A nanobody against a muconolactone isomerase domain-containing protein

Target, a muconolactone isomerase domain-containing protein from Chloroflexota: MRMMLVIQFDPQHLEAMSALIPKEQEHIRELMSKGIVEAIYVSADRTVVWLIMKGESKEQLEQELSAFPLYPYMKTQFIPLV

Starting nanobody, numbered sequentially along its chain: QVQLQESGGGLVQAGGSLRLSCTYSGQIFDDYRFGWFRQAPGKERETVATIMYARPITQYADAVKGRFTISRDNAKDTVYLEMNSLKPEDTAVYYCASLRNVGYLYEILNWGQGTQVTVSS

Here is the predicted structure of the unmutated complex.
């Protein structure tokens, strides 16, 4: 199944998020190599991120989301895709 | 490597206005941003506002929206923070910083030394 993950970050915490960049990049590269993340889109003002995610169930994709190093700074929504 | 210097801090009464300046030097790339951050005593440093170097694309923390304006003058190598309707809660050391894009995130590269802003009730 495929889902669109919509992510918004709170700009108040940019310093804390900056410190986690190496771990976040490693995690996203791992998910892309496994085919769990198919594509990444970023808004022009960089306030919204869209991920196309693929997996066996919504529960699996929610677990993958919760493992992102930046998860505590995210507001998220899943939208089913055909 | 970018070097940053803040100025314009001081004492101001609540409801007043203040303009901070940050002059920078060094090599600047189009994907760089500049930001104002602040740290009150005993609190974590927090983002106030950012602006992109190449285009005037801005972000603001919720606490300052409608009161503060970040701007830049690339011909003067300067970033500004215009602060209006100041509150005692805005009392902090204000820092300028340079940032770059890393994927969908921002990496903070360099910090200024800070300038004190004190808002009396």
């Amino acid at each position: 199944m495929r889902m669109m993950l919509v992510i918004q970050f709170d700009p108040q915490h940019l310093e804390a998020m900056s410190a986690l960049i190496p771990k976040e990049q490693e995690h996203i590269r791992e998910l892309m190599s496994k085919g769990i993340v198919e594509a990444i889109y970023v808004s022009a003002d960089r306030t919204v991120v869209w991920l196309i995610m693929k997996g066996e169930s919504k529960e699996q994709l929610e677990q993958e989301l919760s493992a992102f190093p930046l998860y505590p700074y995210m507001k998220t929504q899943f939208i089913p895709l055909v | 490597q970018v070097q940053l210097q803040e100025s314009g801090g001081g004492l101001v009464q609540a409801g007043g206005s203040l303009r901070l300046s940050c002059t920078y030097s060094g090599q600047i790339f189009d994907d760089y941003r500049f930001g104002w951050f602040r740290q009150a005593p005993g609190k974590e440093r927090e983002t106030v506002a950012t602006i992109m170097y190449a285009r005037p694309i801005t972000q603001y923390a919720d606490a300052v929206k409608g009161r503060f304006t970040i701007s830049r003058d690339n011909a003067k190598d300067t970033v500004y923070l215009e602060m209006n309707s100041l509150k005692p809660e805005d009392t902090a050391v204000y820092y300028c910083a340079s940032l770059r894009n890393v994927g969908y995130l921002y990496e903070i590269l360099n910090w200024g030394q800070g300038t004190q802003v004190t808002v009396s009730s």

All structures and effects on binding described here were computed, and none was measured in an experiment.

1. Y104M, in the binder's CDR3, ranked lower than the starting design, which remained the reference. The tyrosine had packed against target F9, E24, V42 and V49 and formed a hydrogen bond to E24. Methionine still touched E24 and V49 and reached I28 and I40, but it lost F9, V42 and the hydrogen bond, while binder L105 lost its packing on target E24. A flexible, nonpolar chain apparently could not replace a ring that served both the hydrophobic residues and the acid beside them.

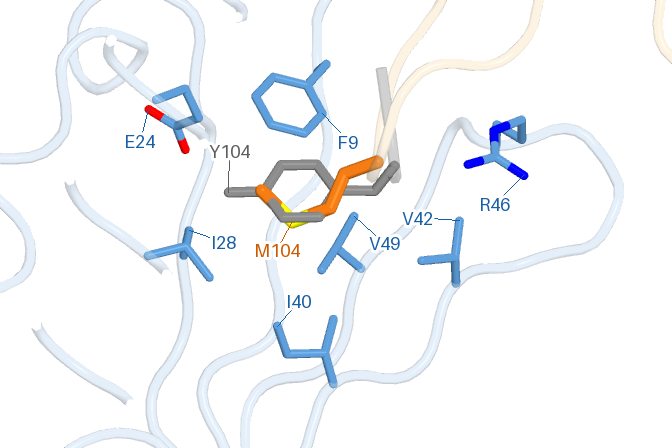
Y104M is shown among target F9, E24, V42 and V49, with the old side chain in gray, the new one in orange and target residues in blue. These views use one predicted model apiece and draw its polar contacts as dashes; the description keeps to bonds found in a majority of the models.

2. R33K+E107Y came out behind the reference in the prediction and was dropped. In CDR1, R33 had only grazed target R46, and lysine made no persistent contact. In CDR3, tyrosine packed on target I21, where E107 had merely brushed S18 and I21. Framework T47 of the binder also lost its packing on target L14. The added aromatic contact did not bring a net gain, though the cost could not be assigned to either substitution.

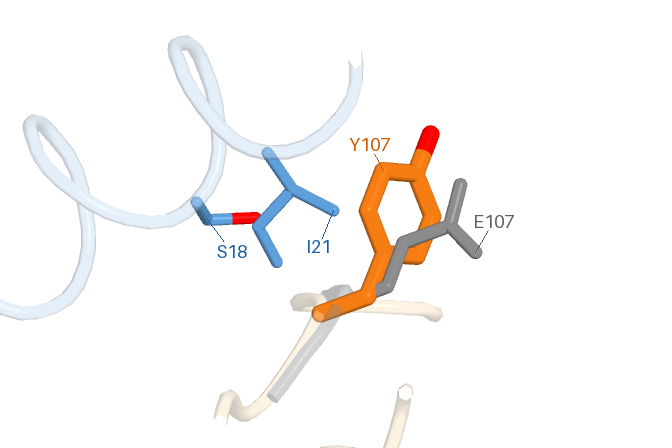
E107Y is shown beside target S18 and I21.

3. L105E was predicted to weaken binding greatly, and the reference stood. This CDR3 leucine had lain against target I21, E24 and L70, whereas the variant had no reliable modelled placement on the target. A carboxylate there would probably have been stripped of water by the two hydrophobic residues and repelled by E24.

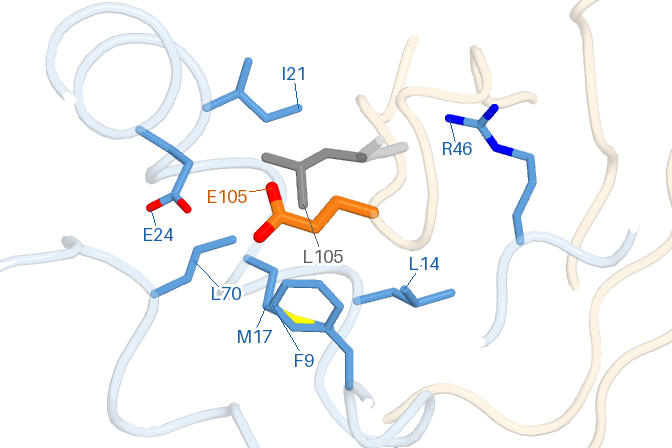
L105E is overlaid on the earlier design's pose, near target I21, E24 and L70.

4. L105K+I108V, both in CDR3, ranked far lower and was discarded. No dependable binding pose emerged. Besides replacing the leucine, the variant shortened I108, which had packed on target E15 and S18 and made a backbone hydrogen bond to S18. Lysine might in principle have paired with target E24, but the result was consistent with position 105 disfavoring charge of either sign. A contribution from the valine could not be excluded.

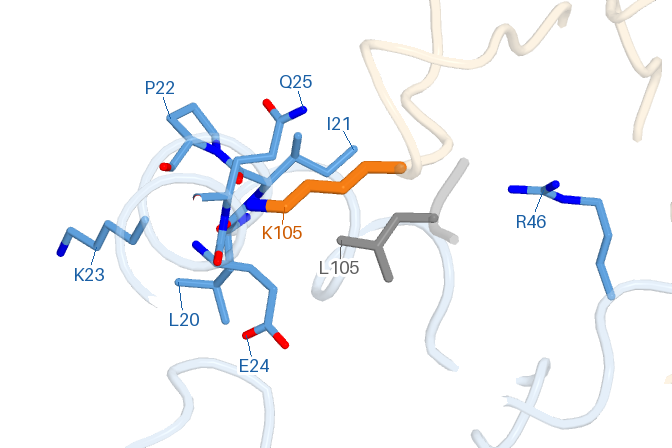
L105K is superimposed on the earlier design's pose, near target I21, E24 and Q25.

5. With I57V+Y104G, the prediction fell behind the reference, which was retained. In CDR2, valine packed on target D45 just as isoleucine had. Glycine, however, gave up the tyrosine's packing and hydrogen bond, leaving only marginal contact with target V42, R46 and V49. Binder F37 gained a contact with target L14, but binder Q59 lost its packing on target T47, and binder G103 lost its backbone hydrogen bond to target R46. The missing ring was the likelier cause, since glycine both leaves a space and loosens a loop.

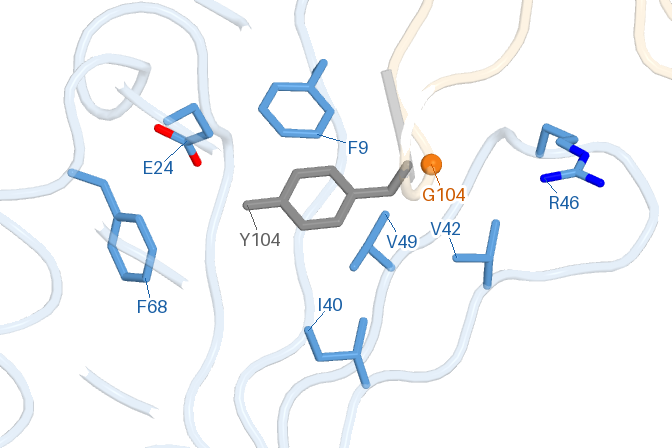
Y104G is shown with target F9, E24, V42, R46 and V49.

6. Y104V was predicted to weaken binding and was not kept. Valine preserved the packing on V42 and V49, in the target's strands, but reached neither F9 nor E24. As with methionine, binder L105 also lost contact with target E24. Hydrophobic character seemed to satisfy part of this site, with length and a hydrogen-bonding tip needed for the rest.

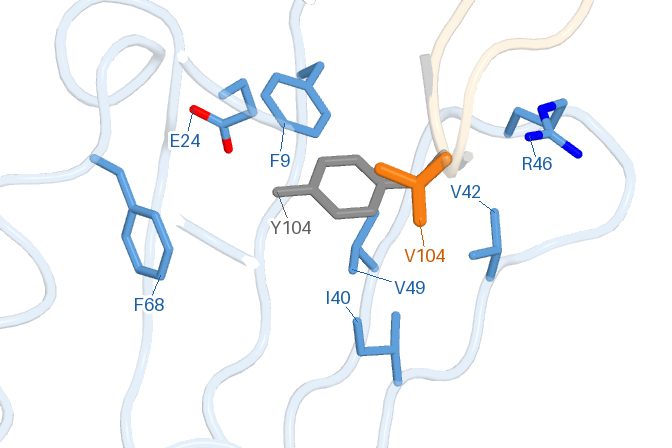
Y104V is shown with target F9, E24, V42 and V49.

7. Y104N ranked far below the reference, which again stayed in place. Unlike the methionine, glycine and valine variants, it could not be placed on the target with confidence. Asparagine can donate a hydrogen bond, but it is much shorter than tyrosine. Its amide may have been left among hydrophobic residues without a partner, which can cost more than an empty space.

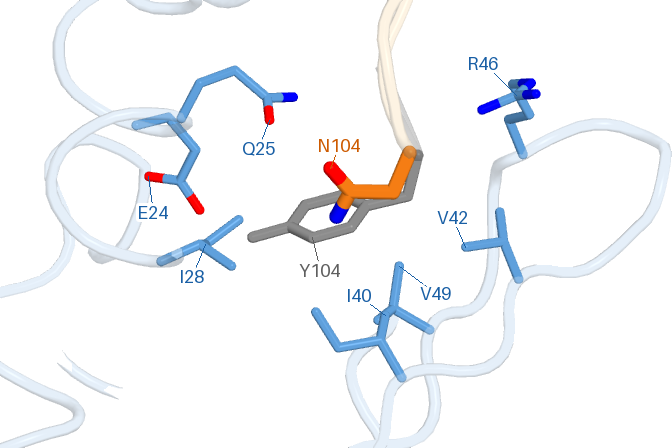
Y104N is shown with target E24, I28, I40, V42 and V49.

8. V102A+Y106G came out far behind in the prediction and was set aside. In the reference, these CDR3 residues had flanked Y104 and L105, with V102 against target I21 and Y106 against target L14 and R46. Trimming both left no convincing pose. Lost nonpolar surface and a more mobile loop were plausible causes, but the two substitutions were not tested separately.

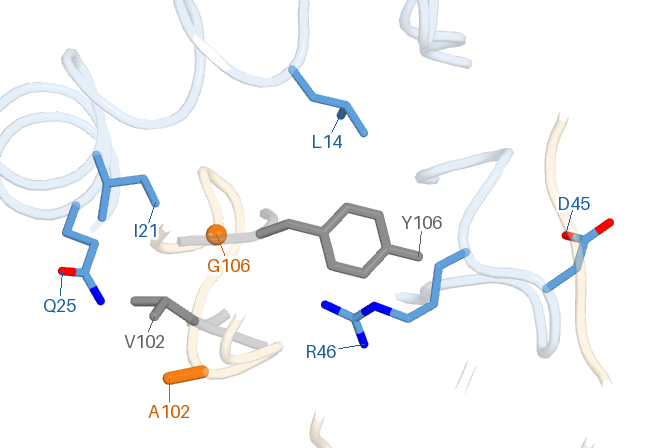
Y106G and V102A are overlaid on the earlier design's pose, near target L14, I21 and R46.

9. V102M ranked lower, leaving the reference unchanged. Methionine packed on target I21, as valine had. The differences appeared farther along the loop, where binder Y104 gained target I28 and binder L105 lost target E24. The compact, branched valine may have held the loop in a better position, although these small shifts did not firmly explain the result.

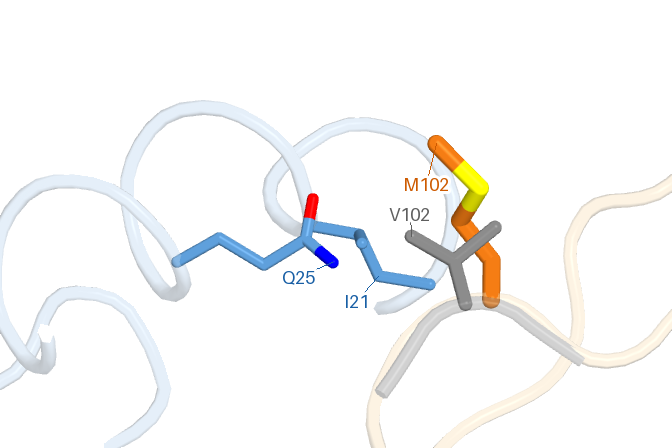
V102M is shown beside target I21 and Q25.

10. For Y104N+E107G, binding was predicted to weaken sharply, and the variant was dropped. Its position on the target was uncertain, as it had been with Y104N alone. The asparagine was therefore sufficient to account for the outcome. Removing a glutamate that had scarcely met target S18 and I21 did not compensate.

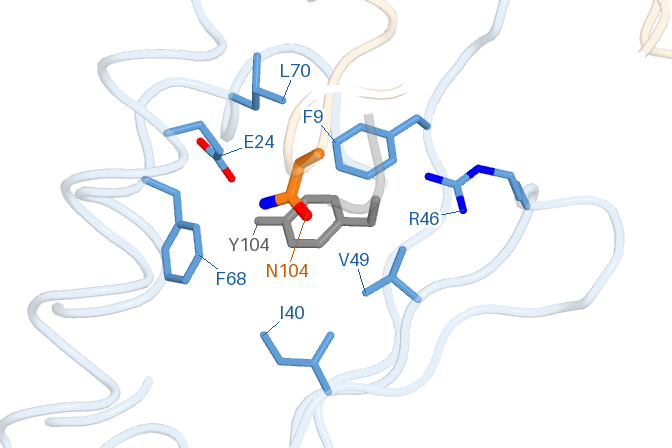
Y104N is superimposed on the earlier design's pose, near target F9, E24 and V49.

11. Y104H+L105F ranked far lower than the reference and was not carried forward. Both positions now held rings, yet no reliable pose was obtained. Histidine is shorter and more polar than the tyrosine that had spanned target F9, E24, V42 and V49. Phenylalanine is bulkier and flatter than the leucine that had fitted against target I21 and L70. Either mismatch could have been responsible.

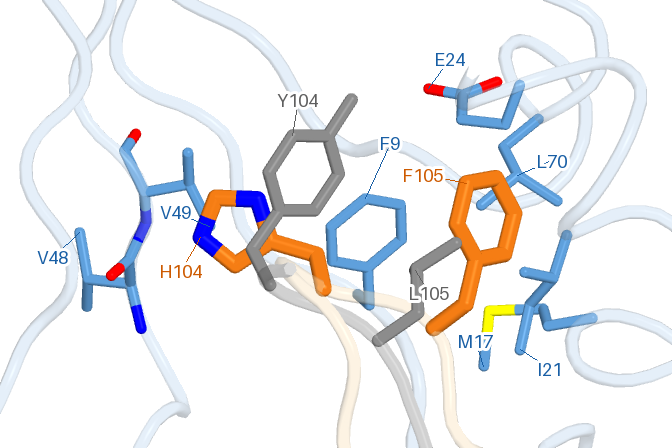
Y104H and L105F are overlaid on the earlier design's pose, near target F9, I21, E24, V49 and L70.

12. I108T came out behind in the prediction, so isoleucine was retained. Threonine kept the backbone hydrogen bond to target S18 but lost the packing on E15 and S18, while binder Y104 picked up a contact with target I28. The comparison suggested that the side chain had value beyond the backbone bond. Even polar helix residues offer methylene groups for a nonpolar neighbor to cover.

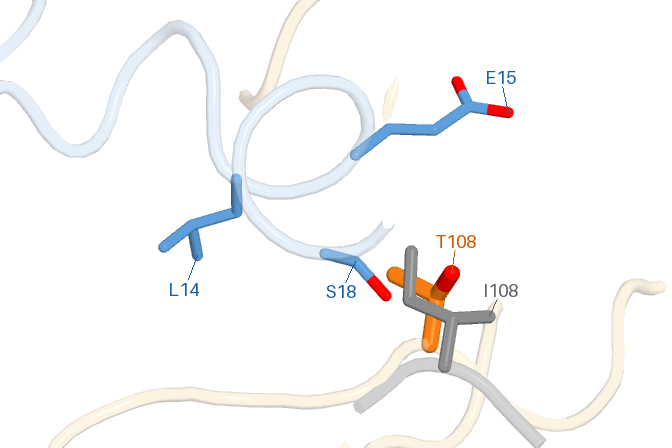
I108T is shown beside target L14, E15 and S18.

13. I108P was predicted to weaken binding severely, and the reference was kept. No trustworthy pose remained. Proline has no backbone NH to donate and restricts the shape of the chain, so it probably disrupted the hydrogen bond to target S18 as well as the packing. That would explain why it fared worse than threonine, which had preserved the bond.

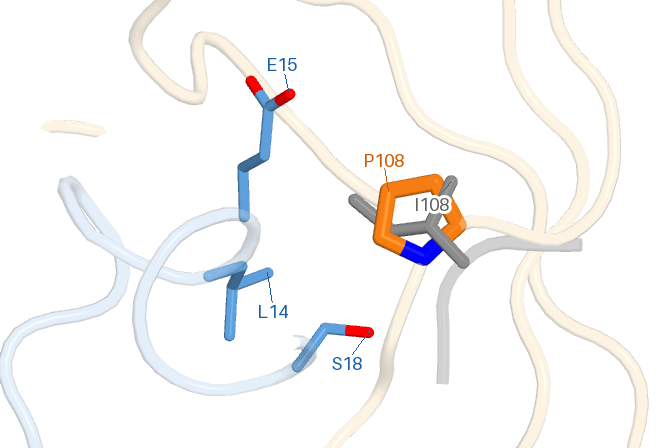
I108P is superimposed on the earlier design's pose, near target L14, E15 and S18.

14. Y106L ranked higher and became the new reference. Leucine packed on the same target residues as tyrosine, L14 and R46, so those contacts did not require an aromatic ring. In addition, binder R33 formed a hydrogen bond to the backbone of target A44 and packed on D45 and R46. The smaller side chain may have let CDR1 settle closer to this target loop while still covering L14 and the aliphatic part of R46.

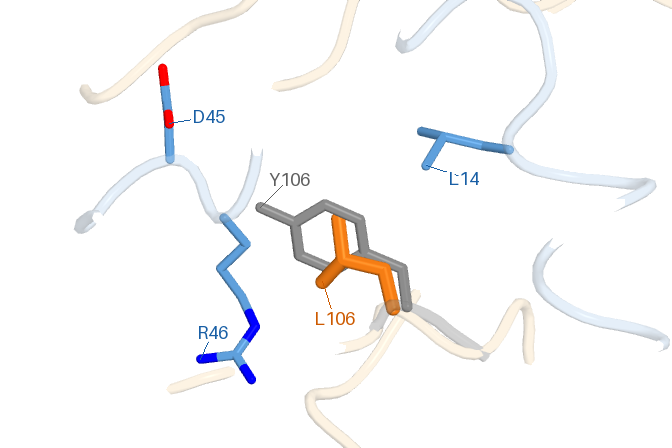
Y106L is shown with target L14, D45 and R46.

15. N101P+E107K, added to the Y106L design, was predicted to strengthen binding and took over as the reference. In CDR3, N101 had packed on target R46 and hydrogen-bonded to it, whereas proline made only faint contact. Lysine packed on target I21, as E107 had in the Y106L design, and binder R33 lost its packing on target R46. The contacts thus did not explain the gain. Proline may have stiffened the loop in a suitable shape, or lysine may have better suited a surface bearing target E15 and E24, but neither substitution was tested alone.

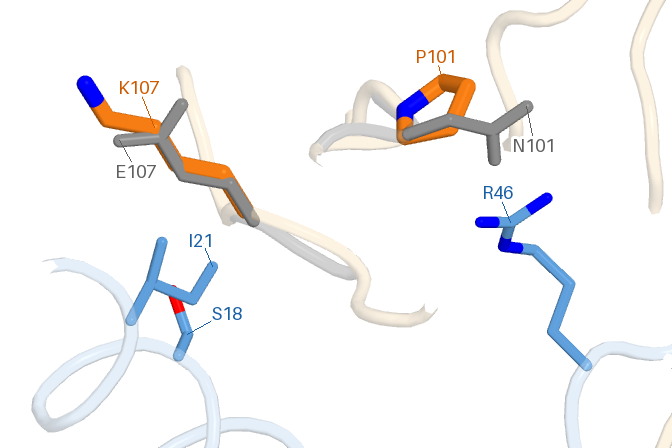
E107K and N101P are shown with target S18, I21 and R46.

16. L105Y came out far behind this reference in the prediction and was not adopted. Tyrosine kept the leucine's contacts with target I21, E24 and L70, added F9 and formed a hydrogen bond to E24. Its neighbors lost ground, however: binder Y104 gained target I40 but stopped packing on F9 and E24, and binder K107 lost target I21. The two tyrosines apparently competed for the same surface, so richer contacts at one position came with a poorer fit for the loop.

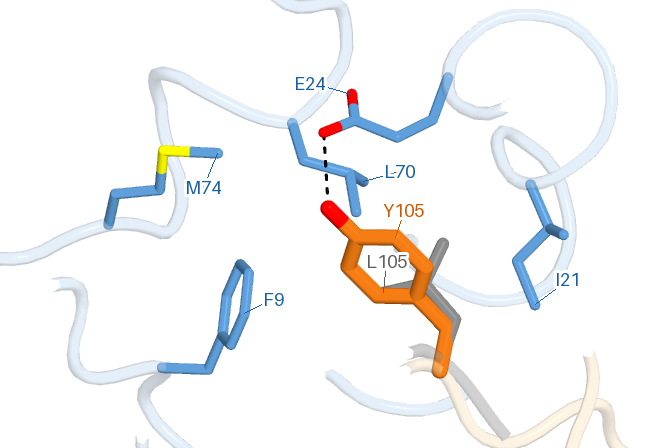
L105Y is shown with target F9, I21, E24 and L70.

The best design overall was N101P+Y106L+E107K, which ranked far higher than the starting design and had a confidently predicted interface.

Final nanobody: QVQLQESGGGLVQAGGSLRLSCTYSGQIFDDYRFGWFRQAPGKERETVATIMYARPITQYADAVKGRFTISRDNAKDTVYLEMNSLKPEDTAVYYCASLRPVGYLLKILNWGQGTQVTVSS

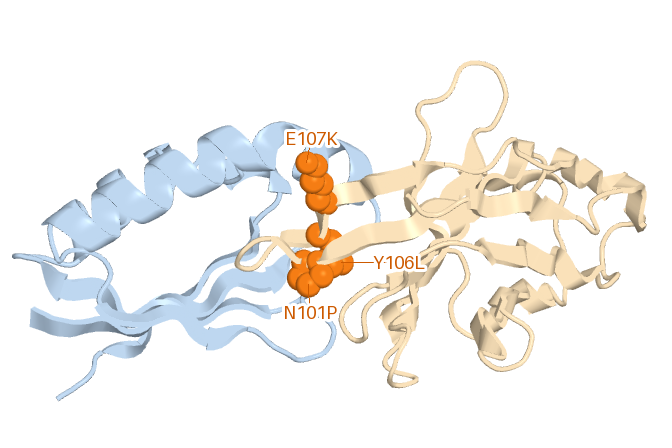
The whole final complex is shown with the target in pale blue, the binder in pale orange and the side chains that differ from the start as orange spheres.

Against this target, the predictions favored a largely hydrophobic CDR3 with closely matched side-chain shapes. Position 104 did best with tyrosine, which covered target F9, V42 and V49 and hydrogen-bonded to E24. Position 105 did best with leucine, against target I21 and L70. Around them, the preferred residues were a compact valine at 102 against target I21, leucine at 106 against L14 and R46, and isoleucine at 108 against E15. Binder G103 and I108 added backbone hydrogen bonds to target R46 and S18, respectively. Proline at 101 and lysine at 107 were favored as a pair.

Outside CDR3, binder I57 and Q59 packed on target loops. In the framework, binder R45 formed a salt bridge with target E15, W111 packed on that same residue, and E46 and T47 hydrogen-bonded to the target around Q12. These framework positions were never varied, so their preferences remained unknown.

The predictions argued against smaller side chains at 104, especially polar ones, against charge or a bulky ring at 105, against methionine at 102, and against threonine or proline at 108. They also argued against trimming 102 and 106 together, and against adding a contact at one position by displacing a well-fitted neighbor.